A single leucine, on a loop of the ATP synthase epsilon chain from Orientia, marks the site where a nanobody's CDR2 and CDR3 loops meet this target. The binding effects described here, like the structures behind them, come from prediction rather than measurement.

Target sequence: MKPINSTTLIVKILALEKIIYNNNTVDMLVLPGLEGVLAVLPQHLPMLVVLKFGIVEVHYNDRNIDRFTISGGIVKVDSQVVDIISMFAMNCTHIDGLKIKAKIEEINAVTSSKQSTLLQEEHKFLIANLELLS

Starting nanobody sequence: QVQLQESGGGLVQAGGSLRLSCAAAGRTSSLKRMGWFRQAPGKEREFVGTMFLRQGLTYYADSVKGRFIISRDNAKNTVYLQMNSLKPEDTAVYYCAAANNLYLRESAFNYWGQGTQVTVSS

Modelled complex:
């Protein structure tokens, strides 16, 4: 198999600087850009785009789609390499509304003066995920 | 500039099929994608689906995924919308649109056809 065919993207999703997703067989990304939903395909010129809360669709190996919610952030595109950088990300295939509600209740039990900025942002992200499920 | 010519609209019974065509003419070499929007009476125009012309990849709105298929004839700069398993809620004016960019929002499409009516009777 030839190593370079300019028909795929190498995609990473980074949440809090940890790589939570890595796929080098991606045909197309669909992203929640601040200015609207956009697609990223192979051989795109370098770009940097601001993302809002929404769903990232990773289309790979012809007909497969992985889906993630992200809390916002940026996407950096350079040749075939795409880095999606966010504070929070969650695989939509594994979204469990009961687990999300339980985590929200844990945060609510912490007094507001003891909630870190990161915990407060996670709270907002979890609530937004519940709204997508409704 | 690019001119888009739609055809194929009409009346069809629920469960039926219909194929729309959109021919592009003019300076088509700069186009990155062609696709379809629709507008039902009293509603905002909504995205239906698009083809990314270089790669041949397609992307669809959830409401039509699995029922609608976008294809093309490369030699004729024509994109098709095959609509299967039609429902009354698919009744709308269907617009062909084309863009020099990769944004999916309505305002990012540079060129538009005049629209063709599709009516699905129950």
């Amino acid at each position: 198999m030839k190593p370079i065919n300019s028909t795929t993207l190498i995609v990473k999703i980074l949440a809090l600087e940890k790589i939570i997703y890595n796929n080098n067989t991606v045909d197309m990304l669909v992203l929640p850009g601040l200015e609207g939903v956009l697609a990223v395909l192979p051989q795109h010129l370098p770009m940097l785009v601001v993302l809002k809360f929404g769903i990232v669709e990773v289309h790979y190996n012809d007909r497969n789609i992985d889906r993630f919610t992200i809390s916002g952030g940026i996407v950096k595109v350079d040749s075939q390499v795409v880095d999606i950088i966010s504070m929070f990300a969650m695989n939509c295939t594994h979204i469990d509304g009961l687990k999300i509600k339980a985590k929200i209740e844990e945060i609510n039990a912490v007094t507001s003066s003891k909630q870190s900025t990161l915990l407060q942002e996670e709270h907002k992200f979890l609530i937004a995920n519940l709204e997508l499920l409704s | 500039q690019v001119q888009l010519q739609e055809s194929g609209g009409g009346l069809v019974q629920a469960g039926g099929s219909l194929r729309l065509s959109c021919a592009a003419a003019g300076r088509t070499s700069s186009l990155k994608r062609m696709g379809w929007f629709r507008q039902a009476p009293g509603k905002e125009r909504e995205f239906v689906g698009t083809m990314f012309l270089r790669q041949g990849l397609t992307y669809y709105a959830d409401s039509v995924k699995g029922r609608f298929i976008i294809s093309r004839d490369n030699a004729k700069n024509t994109v098709y919308l095959q609509m299967n398993s039609l429902k009354p809620e698919d009744t709308a004016v269907y617009y062909c649109a084309a863009a020099n960019n990769l944004y999916l929002r309505e305002s990012a499409f540079n060129y538009w056809g005049q629209g063709t009516q599709v009516t699905v009777s129950s």

Residues are numbered sequentially along each chain, without an antibody numbering scheme. The leucine is target L41, touched by the binder's F52, Q55 and L57 in CDR2 and L102 in CDR3. Nearby, CDR3 forms backbone hydrogen bonds with a target strand at V37 and A39. Each mutant is built on the best design so far, called the parent sequence, and compared with it. Mutations are always in the binder.

We begin with R to L at position 54 and L to Y at position 104. R54, in CDR2, hydrogen-bonds to target Q43, while L104, in CDR3, pairs its backbone with target V37. In terms of predicted binding, this is a step backward from the parent sequence. The mutant has no reliable placement on the target. A leucine side chain cannot hydrogen-bond, and tyrosine may crowd the strand, but either mutation could be responsible.

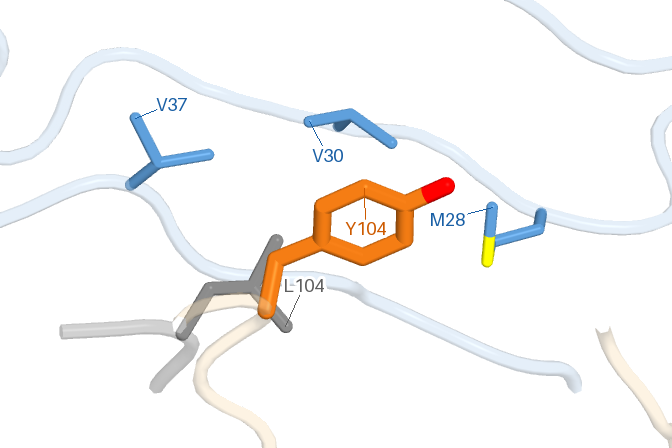
L to Y at position 104 near M28, V30 and V37, with the old side chain gray, the new one orange and target residues blue. In every panel, a dashed line is a polar contact in that particular model; only those that persist from model to model count as bonds in the text.

Next come Y to F at position 59 and R to N at position 105. Y59, in CDR2, rests against target M28, V30, E57 and H59 and hydrogen-bonds to E57. R105, in CDR3, lies against target E35 and bonds to its backbone. According to the prediction, this mutant binds worse than the parent sequence. Its position on the target is uncertain, and since both mutations alter a hydrogen-bonding side chain, their effects cannot be separated here.

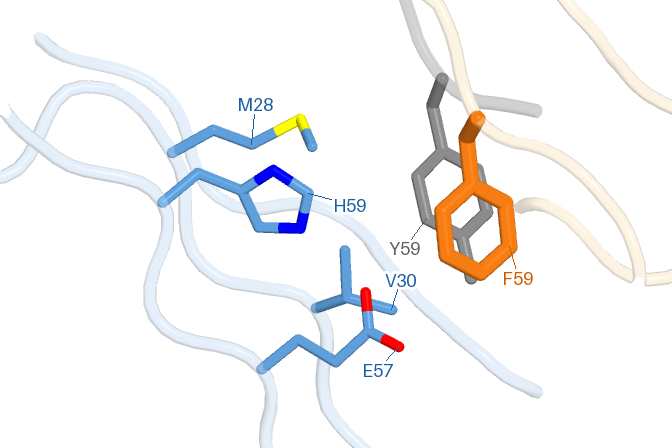
Y to F at position 59, with target M28, V30, E57 and H59.

Now take Y to F at position 59 alone, which keeps the ring that lies on target M28 and V30 and removes the hydroxyl. Engineered into the parent sequence, the mutation is predicted to loosen binding. Again no dependable bound arrangement emerges. Because only the hydroxyl differs, we can infer that its hydrogen bond to target E57 helps seat the nanobody.

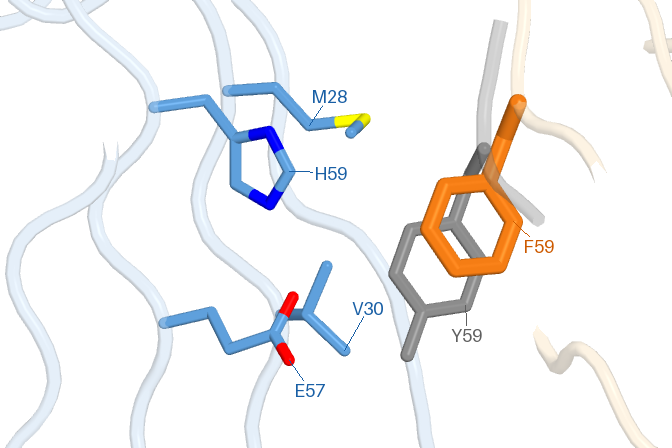
Y to F at position 59, beside target M28, V30, E57 and H59.

Another mutant pairs Y to K at position 59 with L to W at position 104, replacing the tyrosine at target E57 and the leucine at target V37. Should these be adopted, the target is expected to be held more weakly. The model cannot settle on a complex. Lysine could in principle pair with E57, but it lacks a flat packing surface, and tryptophan may be too bulky beside the strand.

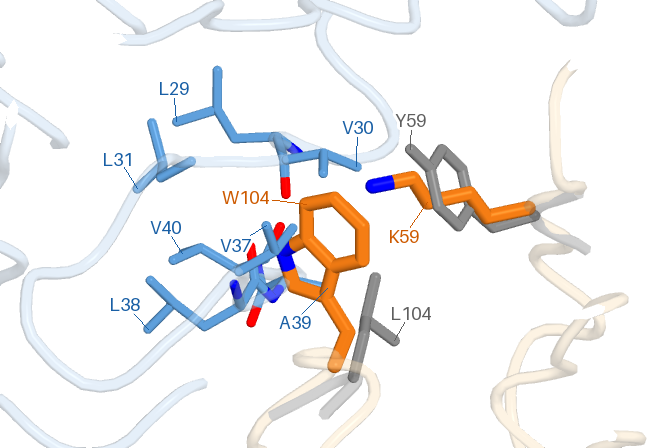
Y to K at position 59 and L to W at position 104, overlaid on the parent's pose near target V30, V37, L38 and A39.

Consider Q to R at position 55 with R to T at position 105. Q55 leans on target L41, and R105 reaches the backbone of target E35. Relative to the parent sequence, the pair makes the predicted interaction weaker. The docking is too uncertain to read contacts from. A charged arginine may be a poor neighbor for L41, although this mutant does not isolate that effect.

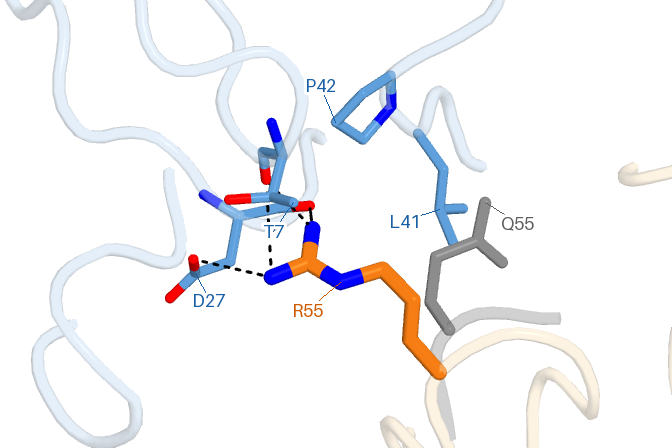
Q to R at position 55, with target T7, D27, L41 and P42.

Within CDR3, we try Y to F at position 103 and L to G at position 104. Y103 covers target E35, G36 and L38, and L104 makes the backbone bond to V37. For predicted binding, the combination is a step down from the parent sequence. No trustworthy pose results. Glycine can still form backbone bonds, but its flexibility may unsettle the loop, and the missing hydroxyl could also contribute.

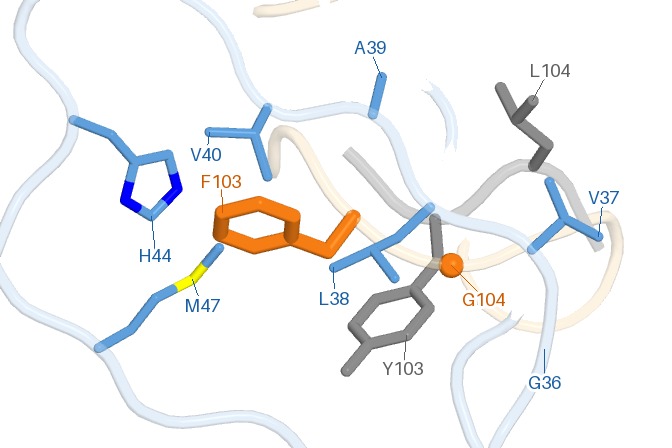
Y to F at position 103 and L to G at position 104, overlaid on the parent's pose near target G36, V37, L38 and A39.

Back in CDR2, the mutation is L to R at position 57, where the leucine touches target D27 and L41. According to the prediction, this mutant binds better than the parent sequence. R57 forms a salt bridge with D27 and lies against target M28 and L41. Arginine probably suits this mixed surface because its hydrocarbon stem preserves the packing while its charged tip complements the acid. This mutant becomes the parent sequence.

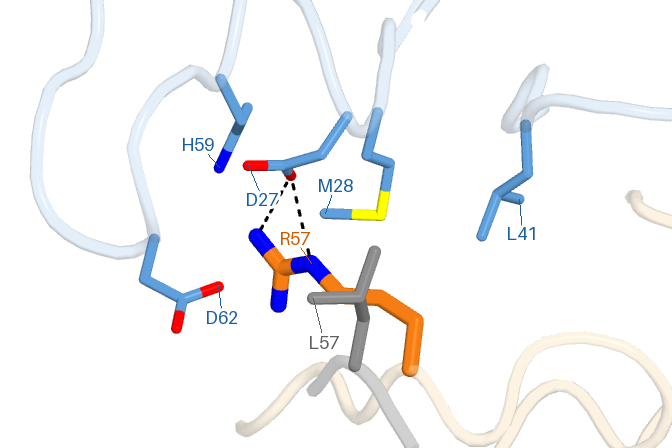
L to R at position 57, with target D27, M28, L41, H59 and D62.

With R57 in place, we combine L to F at position 102 and R to T at position 105. In this parent, L102 contacts target A39 and H44 and pairs with the A39 backbone, while R105 bonds to the E35 backbone. Engineered into the parent sequence, the mutations tighten predicted binding. F102 keeps the backbone bond and packs against L41, and T105 gives up the E35 bond to sit against target G36. A ring on the leucine and a compact residue by the glycine may both fit well, but the credit belongs to the pair. Threonine at 105 also appeared in an earlier, weaker mutant, so context matters. Both mutations are carried forward.

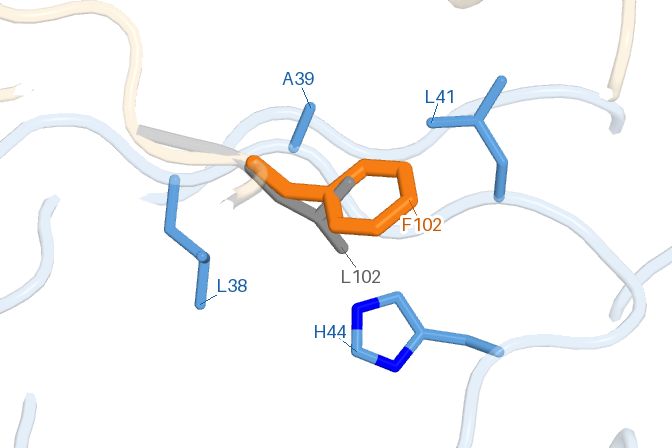
L to F at position 102, with target L38, A39, L41 and H44.

We then test F to Y at position 102, adding a hydroxyl to the ring that lies on target L41. Should it be adopted, the target is expected to be held about equally tightly. Y102 retains the A39 backbone bond and the L41 contact, and also touches target H44. The hydroxyl finds no hydrogen-bond partner on the target, which may explain the indifference. The parent sequence keeps F102.

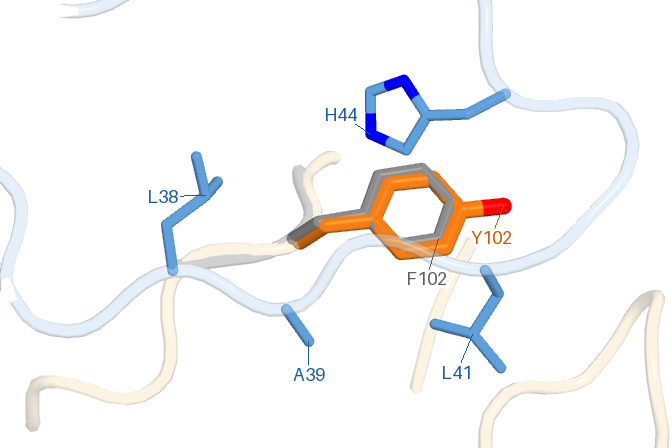
F to Y at position 102, with target L38, A39, L41 and H44.

The following mutant has F to V at position 102 and T to K at position 105, replacing the residues against target L41 and G36. Relative to the parent sequence, these make the computed interaction weaker. V102 keeps its backbone bond but touches target L38 instead of L41. K105 bonds to the E35 backbone, and binder F52 loses contact with target M28. Valine may be too short to cover L41, though the lysine could share the blame.

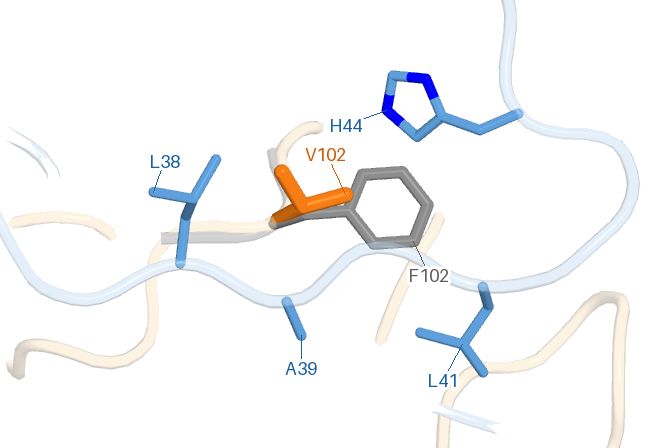
F to V at position 102, with target L38, A39, L41 and H44.

Now two tyrosines change: Y to E at position 59 and Y to V at position 103. The first spans target M28, V30 and H59 and bonds to E57, and the second covers E35, G36 and L38. In terms of predicted binding, this is a large step backward from the parent sequence. E59 touches only M28 and V103 only G36, although binder L104 gains contact with target A39. Lost packing is a likely cause, perhaps compounded by placing an acid near target E57.

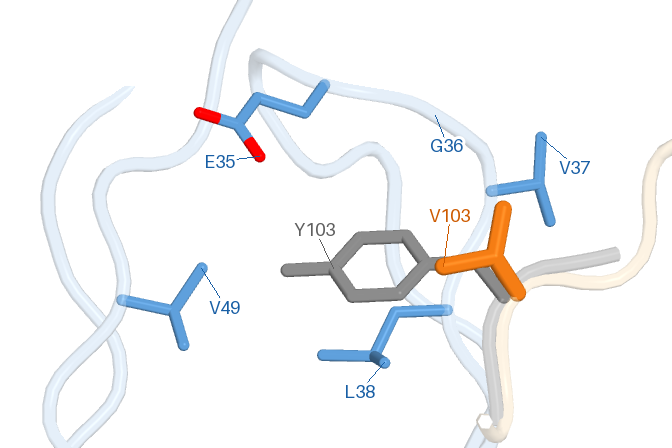
Y to V at position 103, with target E35, G36, V37, L38 and V49.

Next are F to P at position 52 and Y to H at position 103. F52 nestles among target M28, A39 and L41, while Y103 lies over E35, G36 and L38. According to the prediction, this mutant binds far worse than the parent sequence. It yields no credible bound structure. Proline removes a large hydrophobic ring and may distort CDR2, and histidine is smaller and more polar than tyrosine, so both are plausible causes.

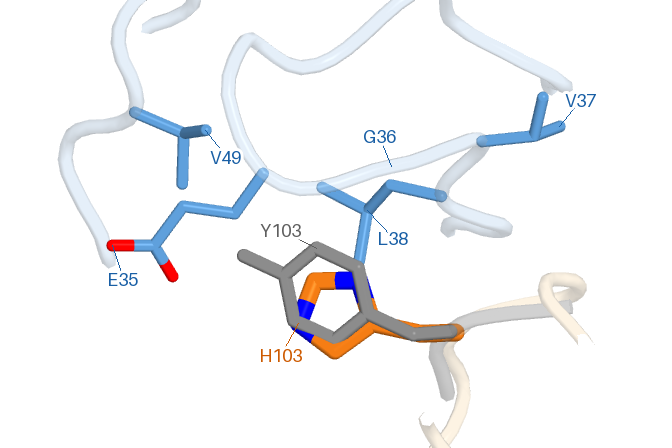
Y to H at position 103, overlaid on the parent's pose near target E35, G36, L38 and V49.

We revisit the tyrosines with Y to A at position 59, facing target M28, V30 and E57, and Y to F at position 103, facing E35, G36 and L38. Engineered into the parent sequence, these mutations greatly loosen predicted binding. A59 makes no lasting contact, whereas F103 keeps the tyrosine's packing partners, and binder L104 picks up target V30 and A39. This points toward position 59 as the main loss, without proving that F103 is harmless.

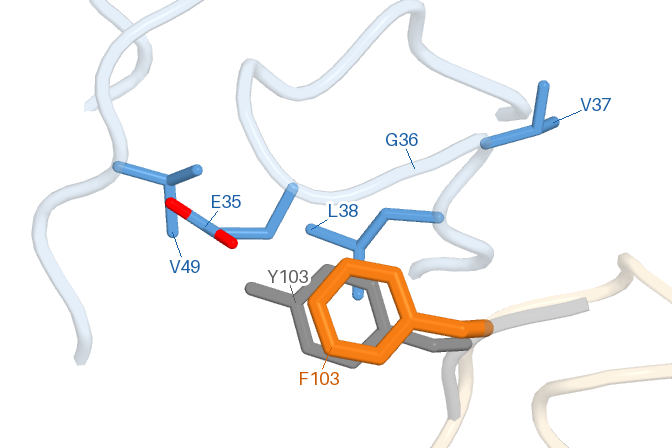
Y to F at position 103, with target E35, G36, V37, L38 and V49.

Toward the margins, we try R to Q at position 33 and T to M at position 58. R33, in CDR1, has no persistent contact with the target, and T58, in CDR2, only grazes target M28. Should these be adopted, the target is expected to be held more tightly. Q33 still makes no lasting contact and M58 still only brushes M28, so the contacts do not explain the gain. Both mutations enter the parent sequence.

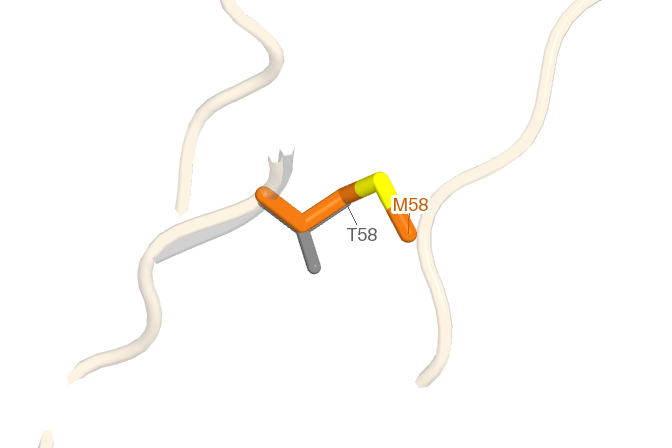
T to M at position 58, with no target residue close enough to be drawn.

Then comes L to S at position 104, where the leucine both packs against target V37 and pairs with its backbone. Relative to the parent sequence, this makes the predicted interaction weaker. S104 keeps the backbone bond but loses the packing. Binder T105 trades its G36 contact for a bond to the V37 backbone, and binder Y59 stops packing against target E57. A medium-sized hydrophobic side chain seems to matter here, consistent with the weaker mutants carrying glycine, tyrosine or tryptophan.

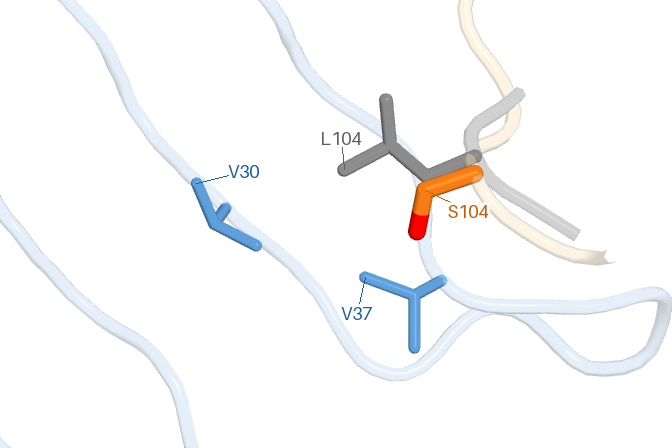
L to S at position 104, with target V30 and V37.

We return to F to Y at position 102 in the current parent, where the ring touches target L41 and H44 and the backbone bonds to A39. For predicted binding, it is neither a gain nor a loss relative to the parent sequence. Y102 makes the same contacts, again suggesting that the ring does the work. F102 stays.

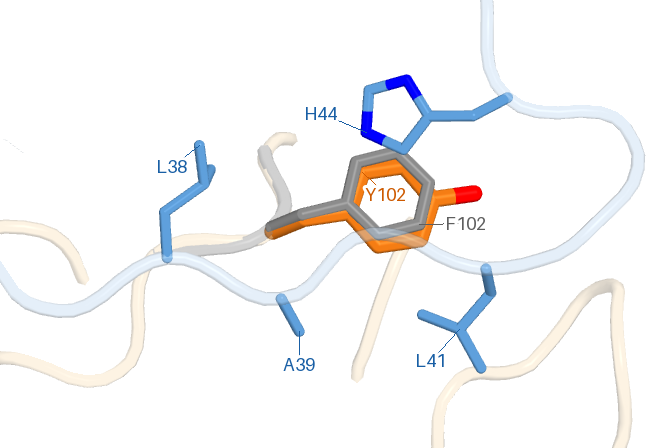
F to Y at position 102, beside target L38, A39, L41 and H44.

The best design overall therefore carries R to Q at position 33, L to R at 57, T to M at 58, L to F at 102 and R to T at 105. It is predicted to bind far better than the starting nanobody, with a confidently modelled interface.

Final nanobody sequence: QVQLQESGGGLVQAGGSLRLSCAAAGRTSSLKQMGWFRQAPGKEREFVGTMFLRQGRMYYADSVKGRFIISRDNAKNTVYLQMNSLKPEDTAVYYCAAANNFYLTESAFNYWGQGTQVTVSS

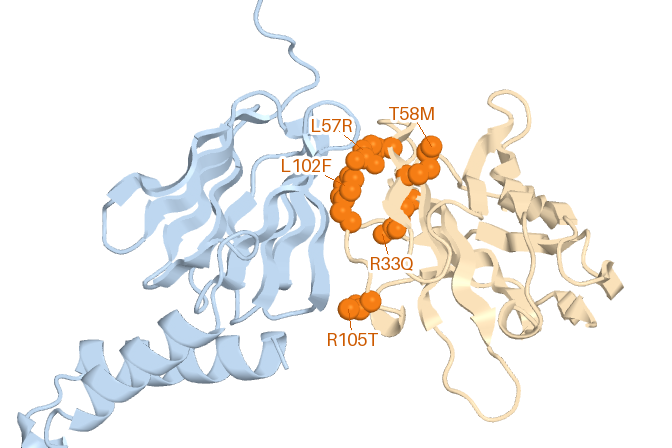
The whole final complex, with the target pale blue, the binder pale orange and the side chains that differ from the start as orange spheres.

For this target, the predictions favor a binder that surrounds L41 with packing side chains and meets the neighboring acids with suitable polar groups. In CDR2, that means tyrosine at 59, with its hydroxyl available to target E57, and arginine at 57, which pairs with target D27 and, in the final model, hydrogen-bonds to target H59. F52 covers target M28, A39 and L41, while R54 and Q55 bond to target Q43 and the P42 backbone, though none of these three is tested alone.

In CDR3, the predictions favor backbone pairing with target V37 and A39, supported by phenylalanine or tyrosine at 102, tyrosine at 103 and leucine at 104. Threonine at 105 is favored alongside F102, and Q33 with M58 as an unexplained pair. The clearest things to avoid are removing the hydroxyl at 59 and trading leucine at 104 for a small polar residue. Combined mutants also caution against shrinking the aromatic residues at 52, 59, 102 or 103, and against glycine or a bulky ring at 104.